# Tuning a minibinder against a bacterial adhesin

The starting design is a 79-residue minibinder, a long acidic loop followed by two helices, set against an adhesin from Gammaproteobacteria.

Target sequence: MPPDYRGQVSYKDGVEVPHGTKGSVRPDFCNGTTCSIEVKNYDIGKYADNLINNISKQAIERQKHLPNGMQQQVRIDVRGQHLSALQEFKIIRGIVQKSNGIIKREHIRFITK

Starting design: SDDDDYDDDDENNREDNADDDDDDEKVTRAEIKDILKDAGDIILDLVKEAAESGSEELIEIIERHIRMYIEILKELMKA

In silico complex, binder last:
């Protein structure tokens, strides 16, 4: 992560709010332009569709509470799993489509090591 | 992080495997060609964005997409 990212900041209605605020969202890391969300514990060989749907639903809901113009990045942890090129592209395409473009293709990262 | 929005009721529609174990795993040439078309369109969009912005960051992303494209093309050549 870039050094200007802050961990676990809560947001509601476009502003930073105290941790535990009802109805807030808490991305894993944010800076002034981008929030990064870590996604783990998915078997991508069996549950790629569930992964796509959950990332997309959560991104759409989260965007309602983030500051206007805040971008969302997802980092998908697949360490210990085989990620084929076909599977990787299907997941990227699925997330971009189902998030209605809220998550852009350049903001989808796979963690393989 | 402690994220309690892990609602996974969609997962129940995934376990439909009582029929066979080989025919469902075939990817047709038409499906591969469709995927290649989409991948190519995405690469072209990324190249345009990189040229307009001058972003070195996009070059690395473009390289990764080109590598994915080549691997998918190899699948078509195998089929």
């Amino acid at each position: 992560m870039p050094p200007d990212y802050r961990g676990q900041v809560s947001y509601k209605d476009g502003v930073e709010v105290p941790h535990g605020t009802k109805g807030s969202v808490r991305p894993d890391f944010c800076n002034g332009t981008t929030c990064s969300i870590e996604v783990k514990n998915y078997d991508i060989g069996k549950y790629a569709d569930n992964l796509i749907n959950n990332i997309s639903k959560q991104a759409i809901e989260r965007q309602k509470h983030l500051p206007n113009g805040m971008q969302q990045q997802v980092r998908i942890d697949v360490r210990g799993q085989h990620l084929s090129a076909l599977q990787e592209f299907k997941i990227i395409r699925g997330i971009v489509q189902k998030s209605n473009g809220i998550i852009k293709r350049e903001h989808i990262r796979f963690i393989t090591k | 992080s402690d994220d309690d929005d892990y609602d996974d009721d969609d997962e129940n529609n995934r376990e439909d495997n009582a029929d066979d174990d080989d025919d469902d795993e075939k990817v047709t040439r038409a499906e591969i060609k469709d995927i290649l078309k989409d991948a190519g369109d995405i690469i072209l969009d990324l190249v345009k964005e990189a040229a307009e912005s001058g972003s070195e960051e996009l070059i690395e992303i473009i390289e990764r997409h080109i590598r994915m494209y080549i691997e998918i093309l190899k699948e078509l050549m195998k089929a």

The binder's Ile35 and Ala39 (helix 1) and Met68 and Ile72 (helix 2) surround the target's Phe89, part of a helical patch that includes Ala85, Leu86 and Ile92. Around the rim, the binder's Asp38, Asp45 and Arg64 form salt bridges with the target's Arg93, Arg105 and Glu88, respectively.

All structures and binding outcomes here are computational predictions of each interface, not experimental measurements. Each variant is made from, and compared with, the running best.

## Arg64 to Tyr

One would expect the Arg64 to Tyr variant to bind more tightly than the starting design. On helix 2, tyrosine replaces the salt bridge to the target's Glu88 with a hydrogen bond, and packs against both Glu88 and Ile92. A ring with a polar tip plausibly suits this boundary between charged and greasy surface. This becomes the running best.

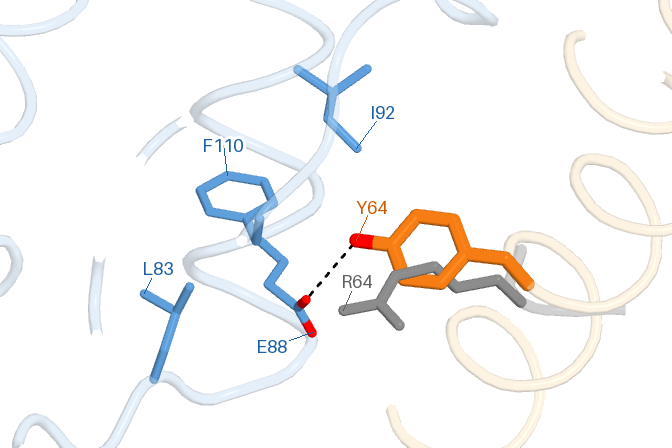
Arg64 to Tyr near the target's Glu88 and Ile92, with the old side chain gray, the new one orange and target residues blue. These views use one predicted model apiece and draw its polar contacts as dashes; the text counts only contacts that most of the models share.

## Ile42 to Thr

Our model estimates that Ile42 to Thr boosts binding. Isoleucine, on helix 1, touches the target's Phe89 and Arg105, while threonine keeps only Arg105 as the pose shifts. A smaller, more polar side chain may sit more comfortably beside that charge. The mutation is kept.

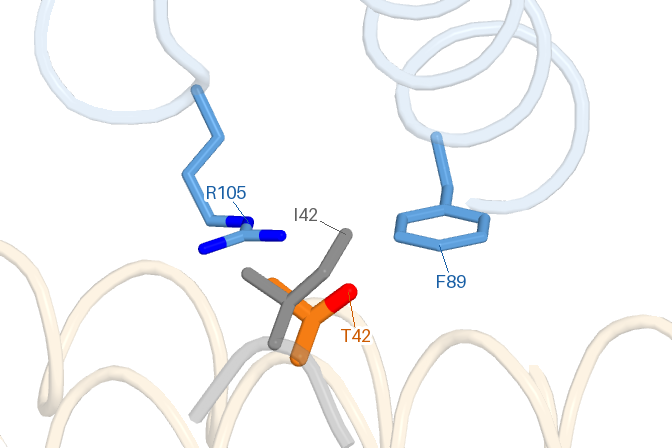
Ile42 to Thr beside the target's Phe89 and Arg105.

## His65 to Met

For the His65 to Met variant, the interface is predicted to bind far worse. Histidine, on helix 2, only grazes the target's Ile92 and Arg105. Methionine reaches Phe89 instead, the binder shifts, and its Asp45 loses the salt bridge to Arg105. Hydrophobicity alone is evidently not enough, and shape may matter here. His65 stays.

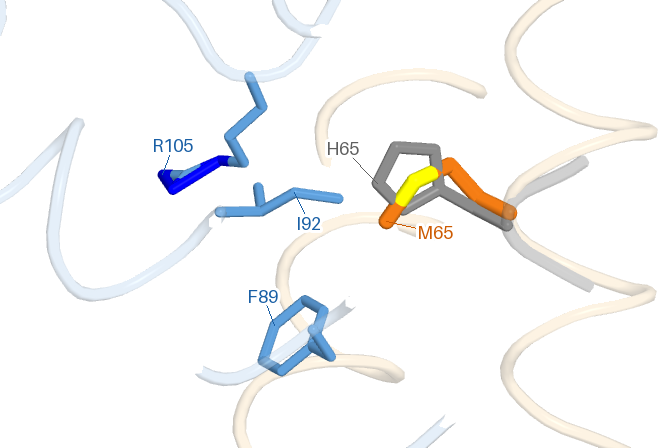
His65 to Met among the target's Phe89, Ile92 and Arg105.

## Arg14 to Ala

Per the model, Arg14 to Ala probably does not alter affinity. This loop arginine has no stable partner, and although alanine settles against the target's Tyr42, such a small contact may add little. The mutation is dropped.

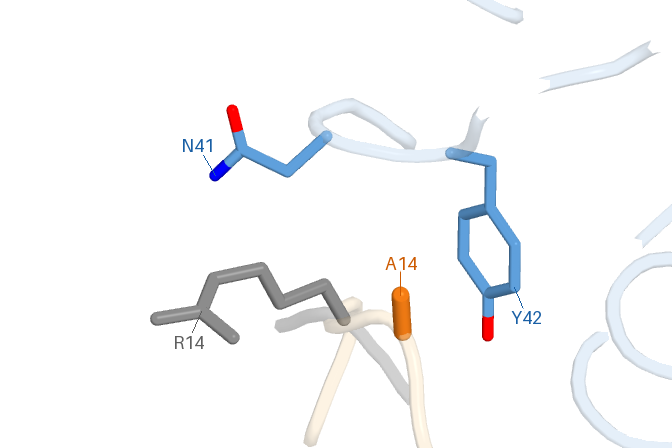
Arg14 to Ala near the target's Asn41 and Tyr42, with the old binder superposed on the new pose.

## Val27 to Phe, His65 to Phe and Ile72 to Met

According to the structural model, these three mutations together increase binding. In the loop, Val27 touches only the target's Leu86, whereas Phe27 also covers Gln87 and Lys90. Phe65 packs on the target's Phe89, Ile92 and Arg105, perhaps because a flat ring spans a site that methionine cannot. Met72 retains isoleucine's contacts with the target's Ala85, Leu86 and Phe89.

The binder's Ile32 and Glu75 also gain contact with Leu86, while its Ile35 leaves Lys90 and its Glu71 loosens from Ala85. Broader coverage of the patch is a reasonable explanation, but no single mutation can be credited. All three carry forward.

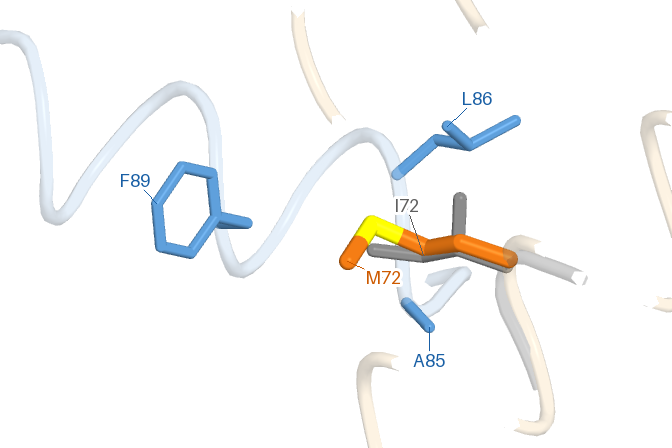
Ile72 to Met against the target's Ala85, Leu86 and Phe89.

## Asp24 to Gly

Asp24 to Gly is likely a wash for predicted binding. Neither residue holds a lasting contact from this loop position, so the running best stands.

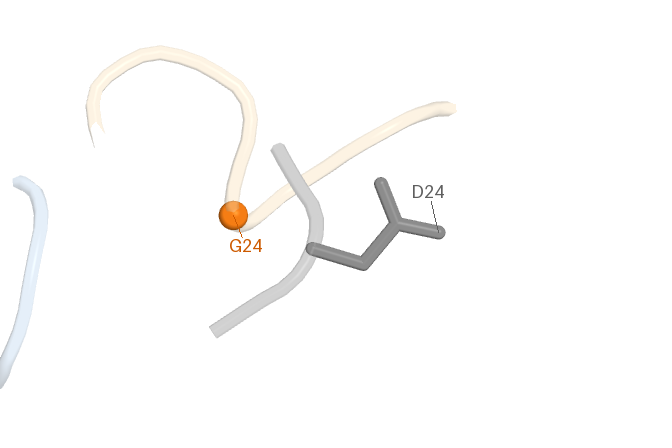
Asp24 to Gly, with no target residue close enough to draw.

## Ala39 to Leu

One would expect the Ala39 to Leu variant to bind much more weakly. Both side chains pack on the target's Phe89 from helix 1, but with leucine the binder's Asp38 loses Phe89 and its Met68 loses Ile92. The extra bulk probably wedges a snug interface apart. Alanine is retained.

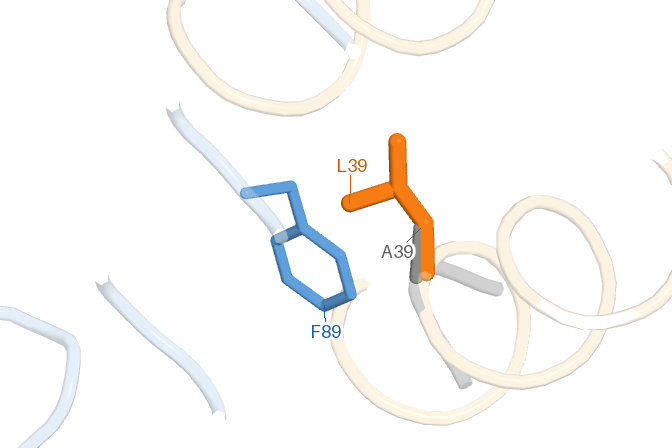
Ala39 to Leu against the target's Phe89.

## Met68 to Leu

Our model estimates that Met68 to Leu leaves binding about the same. Leucine keeps helix 2 against the target's Ala85, Glu88 and Phe89 but gives up Ile92. That may matter little because the binder's Tyr64 and Phe65 already cover it. The variant is not adopted.

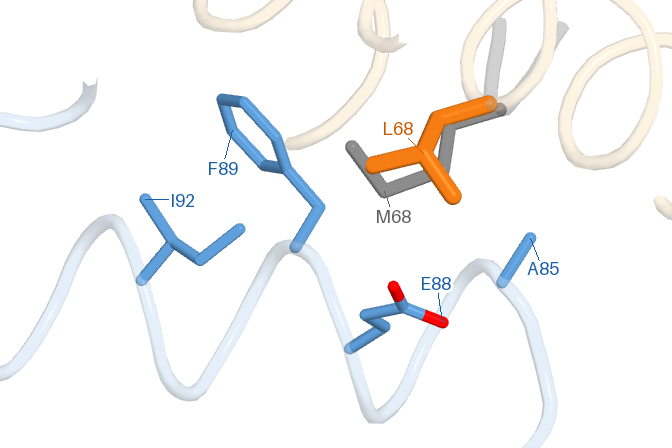
Met68 to Leu among the target's Ala85, Glu88, Phe89 and Ile92.

## Asn12 to Ser, Phe27 to Ser and Asp34 to Tyr

For this triple variant, the interface is predicted to bind worse. Ser12 loses only glancing loop contacts, but Ser27 gives up the ring's packing on the target's Leu86, Gln87 and Lys90. On helix 1, Tyr34 merely brushes the target's Arg93, where aspartate forms a salt bridge. The binder's Ile35 regains Lys90, while its Glu75 leaves Leu86. The lost ring and charge pair are plausible causes, though their effects cannot be separated. None is kept.

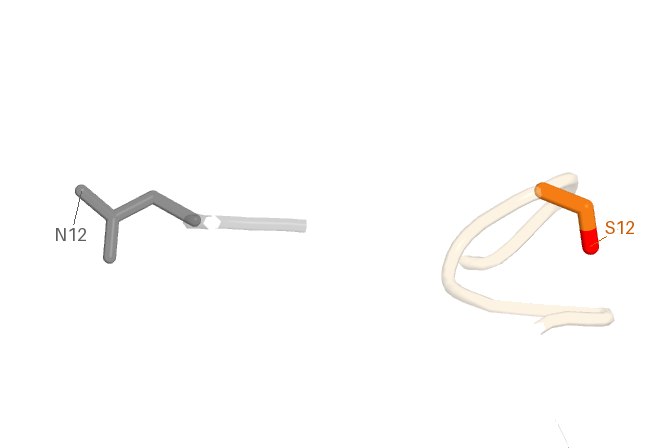
Asn12 to Ser, with the old binder superposed on the new pose and no target residue close enough to draw.

## Ile35 to Met, Met68 to Leu, Glu71 to Asp and Ala79 to Leu

Per the model, these four mutations together probably boost affinity. The longer Met35 keeps the target's Leu86 and Phe89 and reaches Lys90 too. Leu68 again gives up Ile92, position 71 still only skims Ala85, and position 79 stays clear of the target. Elsewhere, the binder's Glu15 gains the target's Tyr42 and its Leu46 loses Arg105.

Met35 is a tempting explanation, since Leu68 alone makes no difference, but it is never tested separately. All four enter the running best.

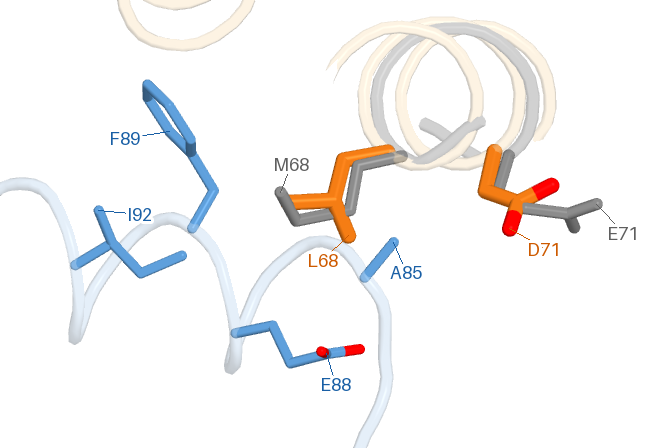
Met68 to Leu and Glu71 to Asp near the target's Ala85, Glu88, Phe89 and Ile92.

## Asp5 to Tyr

According to the structural model, Asp5 to Tyr leaves binding unaffected. Neither loop residue engages the target steadily. The binder's Glu15 slips off the target's Tyr42, suggesting that contact is dispensable. Asp5 stays.

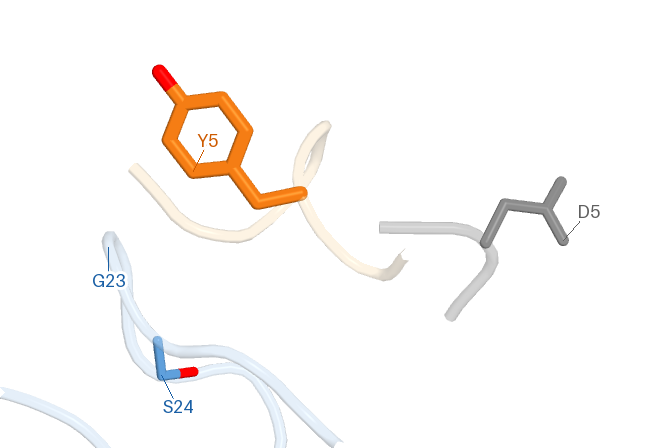
Asp5 to Tyr near the target's Gly23 and Ser24, with the old binder superposed on the new pose.

## Glu63 to Lys

Glu63 to Lys is likely neutral for predicted binding. This helix 2 position has no partner on the target with either charge. The binder's Leu68 loses the target's Phe89 at no apparent cost, and the mutation is set aside.

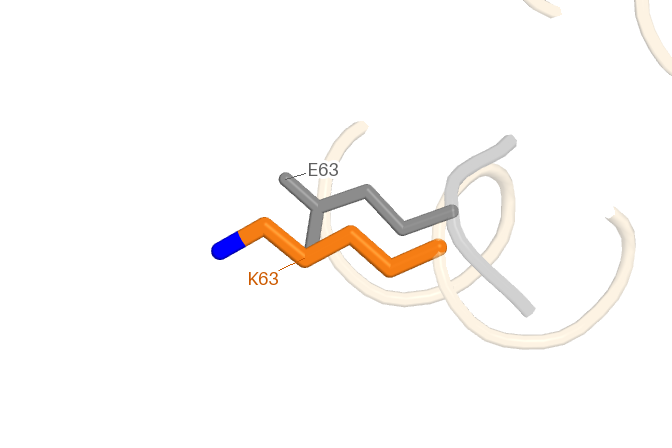
Glu63 to Lys, with no target residue close enough to draw.

## Asn17 to Ala, Asp24 to Gly and Ile59 to Val

One would expect this variant to bind about as tightly as the running best. Ala17 forfeits a hydrogen bond to the target's Asn54. Gly24 removes a negative charge that now lies near the target's Asp49, and grazes Gly45. Position 59, on helix 2, makes no stable contact either way. The binder's Leu46 regains the target's Arg105 while its Glu15 leaves Tyr42. These changes may cancel or may each be minor, and none carries forward.

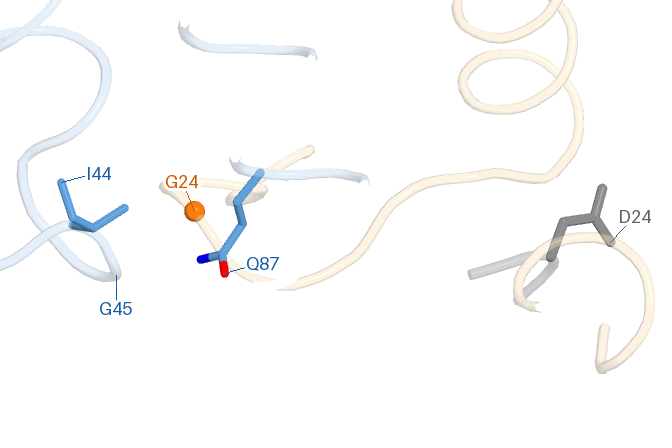
Asp24 to Gly near the target's Ile44, Gly45 and Gln87, with the old binder superposed on the new pose.

## Asn12 to Ala

Our model estimates that Asn12 to Ala does not change binding. Asparagine now has no steady partner, and alanine's faint touch on the target's Asn54 is probably too small to matter. Asn12 remains.

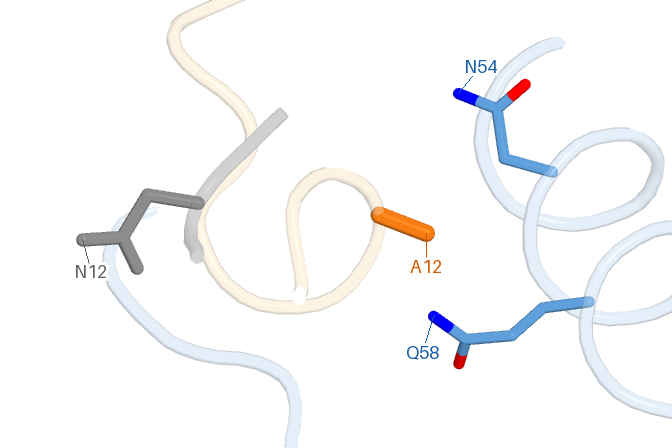
Asn12 to Ala near the target's Asn54 and Gln58, with the old binder superposed on the new pose.

## Asp71 to Ser

For the Asp71 to Ser variant, the interface is predicted to bind no differently. Both residues just skim the target's Ala85, so charge seems unimportant here. The binder's Glu15 again leaves the target's Tyr42, and the running best is unchanged.

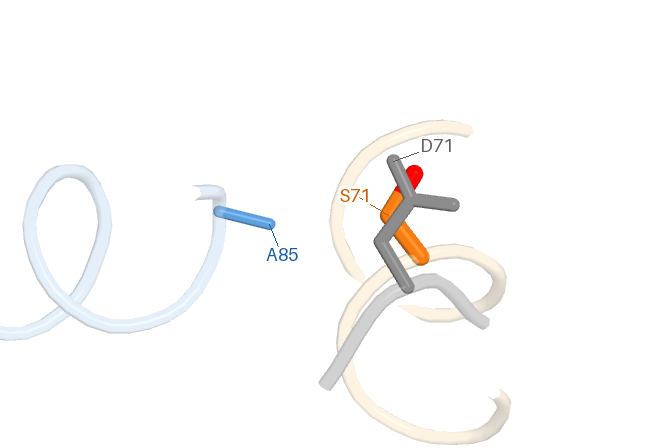
Asp71 to Ser beside the target's Ala85.

## Asp7 to Gly, Glu15 to Ile, Asp45 to Trp and Glu75 to Gln

Per the model, this combination probably does not alter affinity. In the loop, Gly7 and Ile15 lose the target's Ser24 and Tyr42, respectively. Trp45 trades the salt bridge with the target's Arg105 for packing on Glu106. Gln75 still touches the target's Leu86, while the binder's Leu68 loses Phe89. The tryptophan may offset these losses, or they may cost little. Either way, losing that salt bridge need not cause a drop like the one with Met65. The variant is not kept.

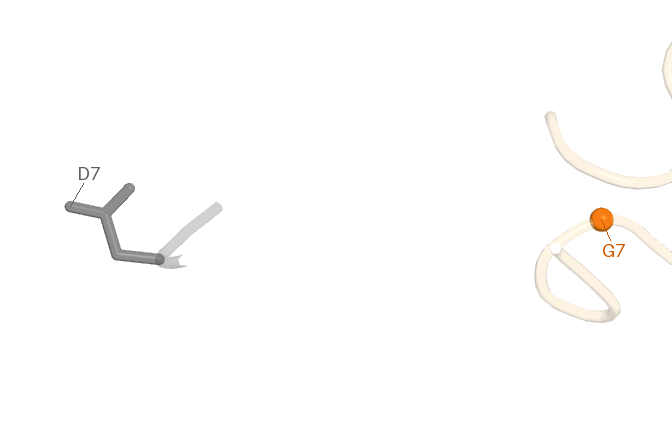
Asp7 to Gly, with the old binder superposed on the new pose and no target residue close enough to draw.

## What this target wants from a binder

The best design overall carries Phe27, Met35, Thr42, Tyr64, Phe65, Leu68, Asp71, Met72 and Leu79. It is predicted to bind far better than the start, with a confidently modelled interface.

Final design: SDDDDYDDDDENNREDNADDDDDDEKFTRAEIKDMLKDAGDTILDLVKEAAESGSEELIEIIEYFIRLYIDMLKELMKL

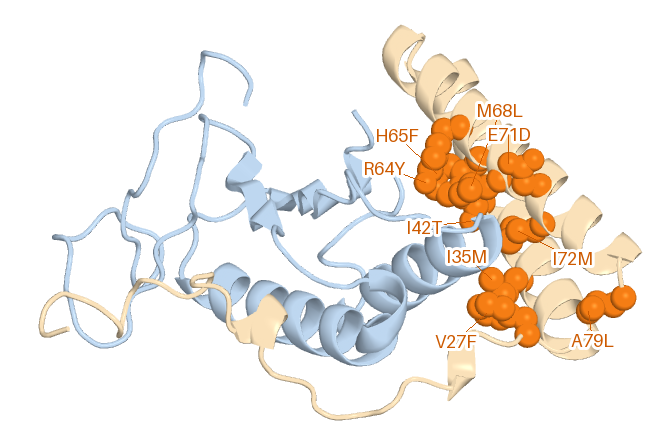
The final complex, with the target pale blue, the binder pale orange and side chains that differ from the start as orange spheres.

The predictions favor close hydrophobic coverage of the target's Leu86, Phe89 and Ile92. On the binder, that means methionine at 35 and 72 and phenylalanine at 27 and 65, although each is tested only as part of a group. Position 68 accepts methionine or leucine, while 39 does best kept small.

At the rim, they favor side chains with a polar group: the binder's Tyr64 against the target's Glu88 and Ile92, and its Thr42 beside Arg105. The binder's Asp34 and Asp38 complement the target's Arg93, and its Asp45 pairs with Arg105 but appears replaceable. The binder's acidic loop also reaches the target's Arg62, yet loop mutations at 5, 12, 14 and 24 make little predicted difference on their own.

The predictions argue against bulk at binder position 39, methionine at 65, and any variant that strips away both the ring at 27 and the charge at 34.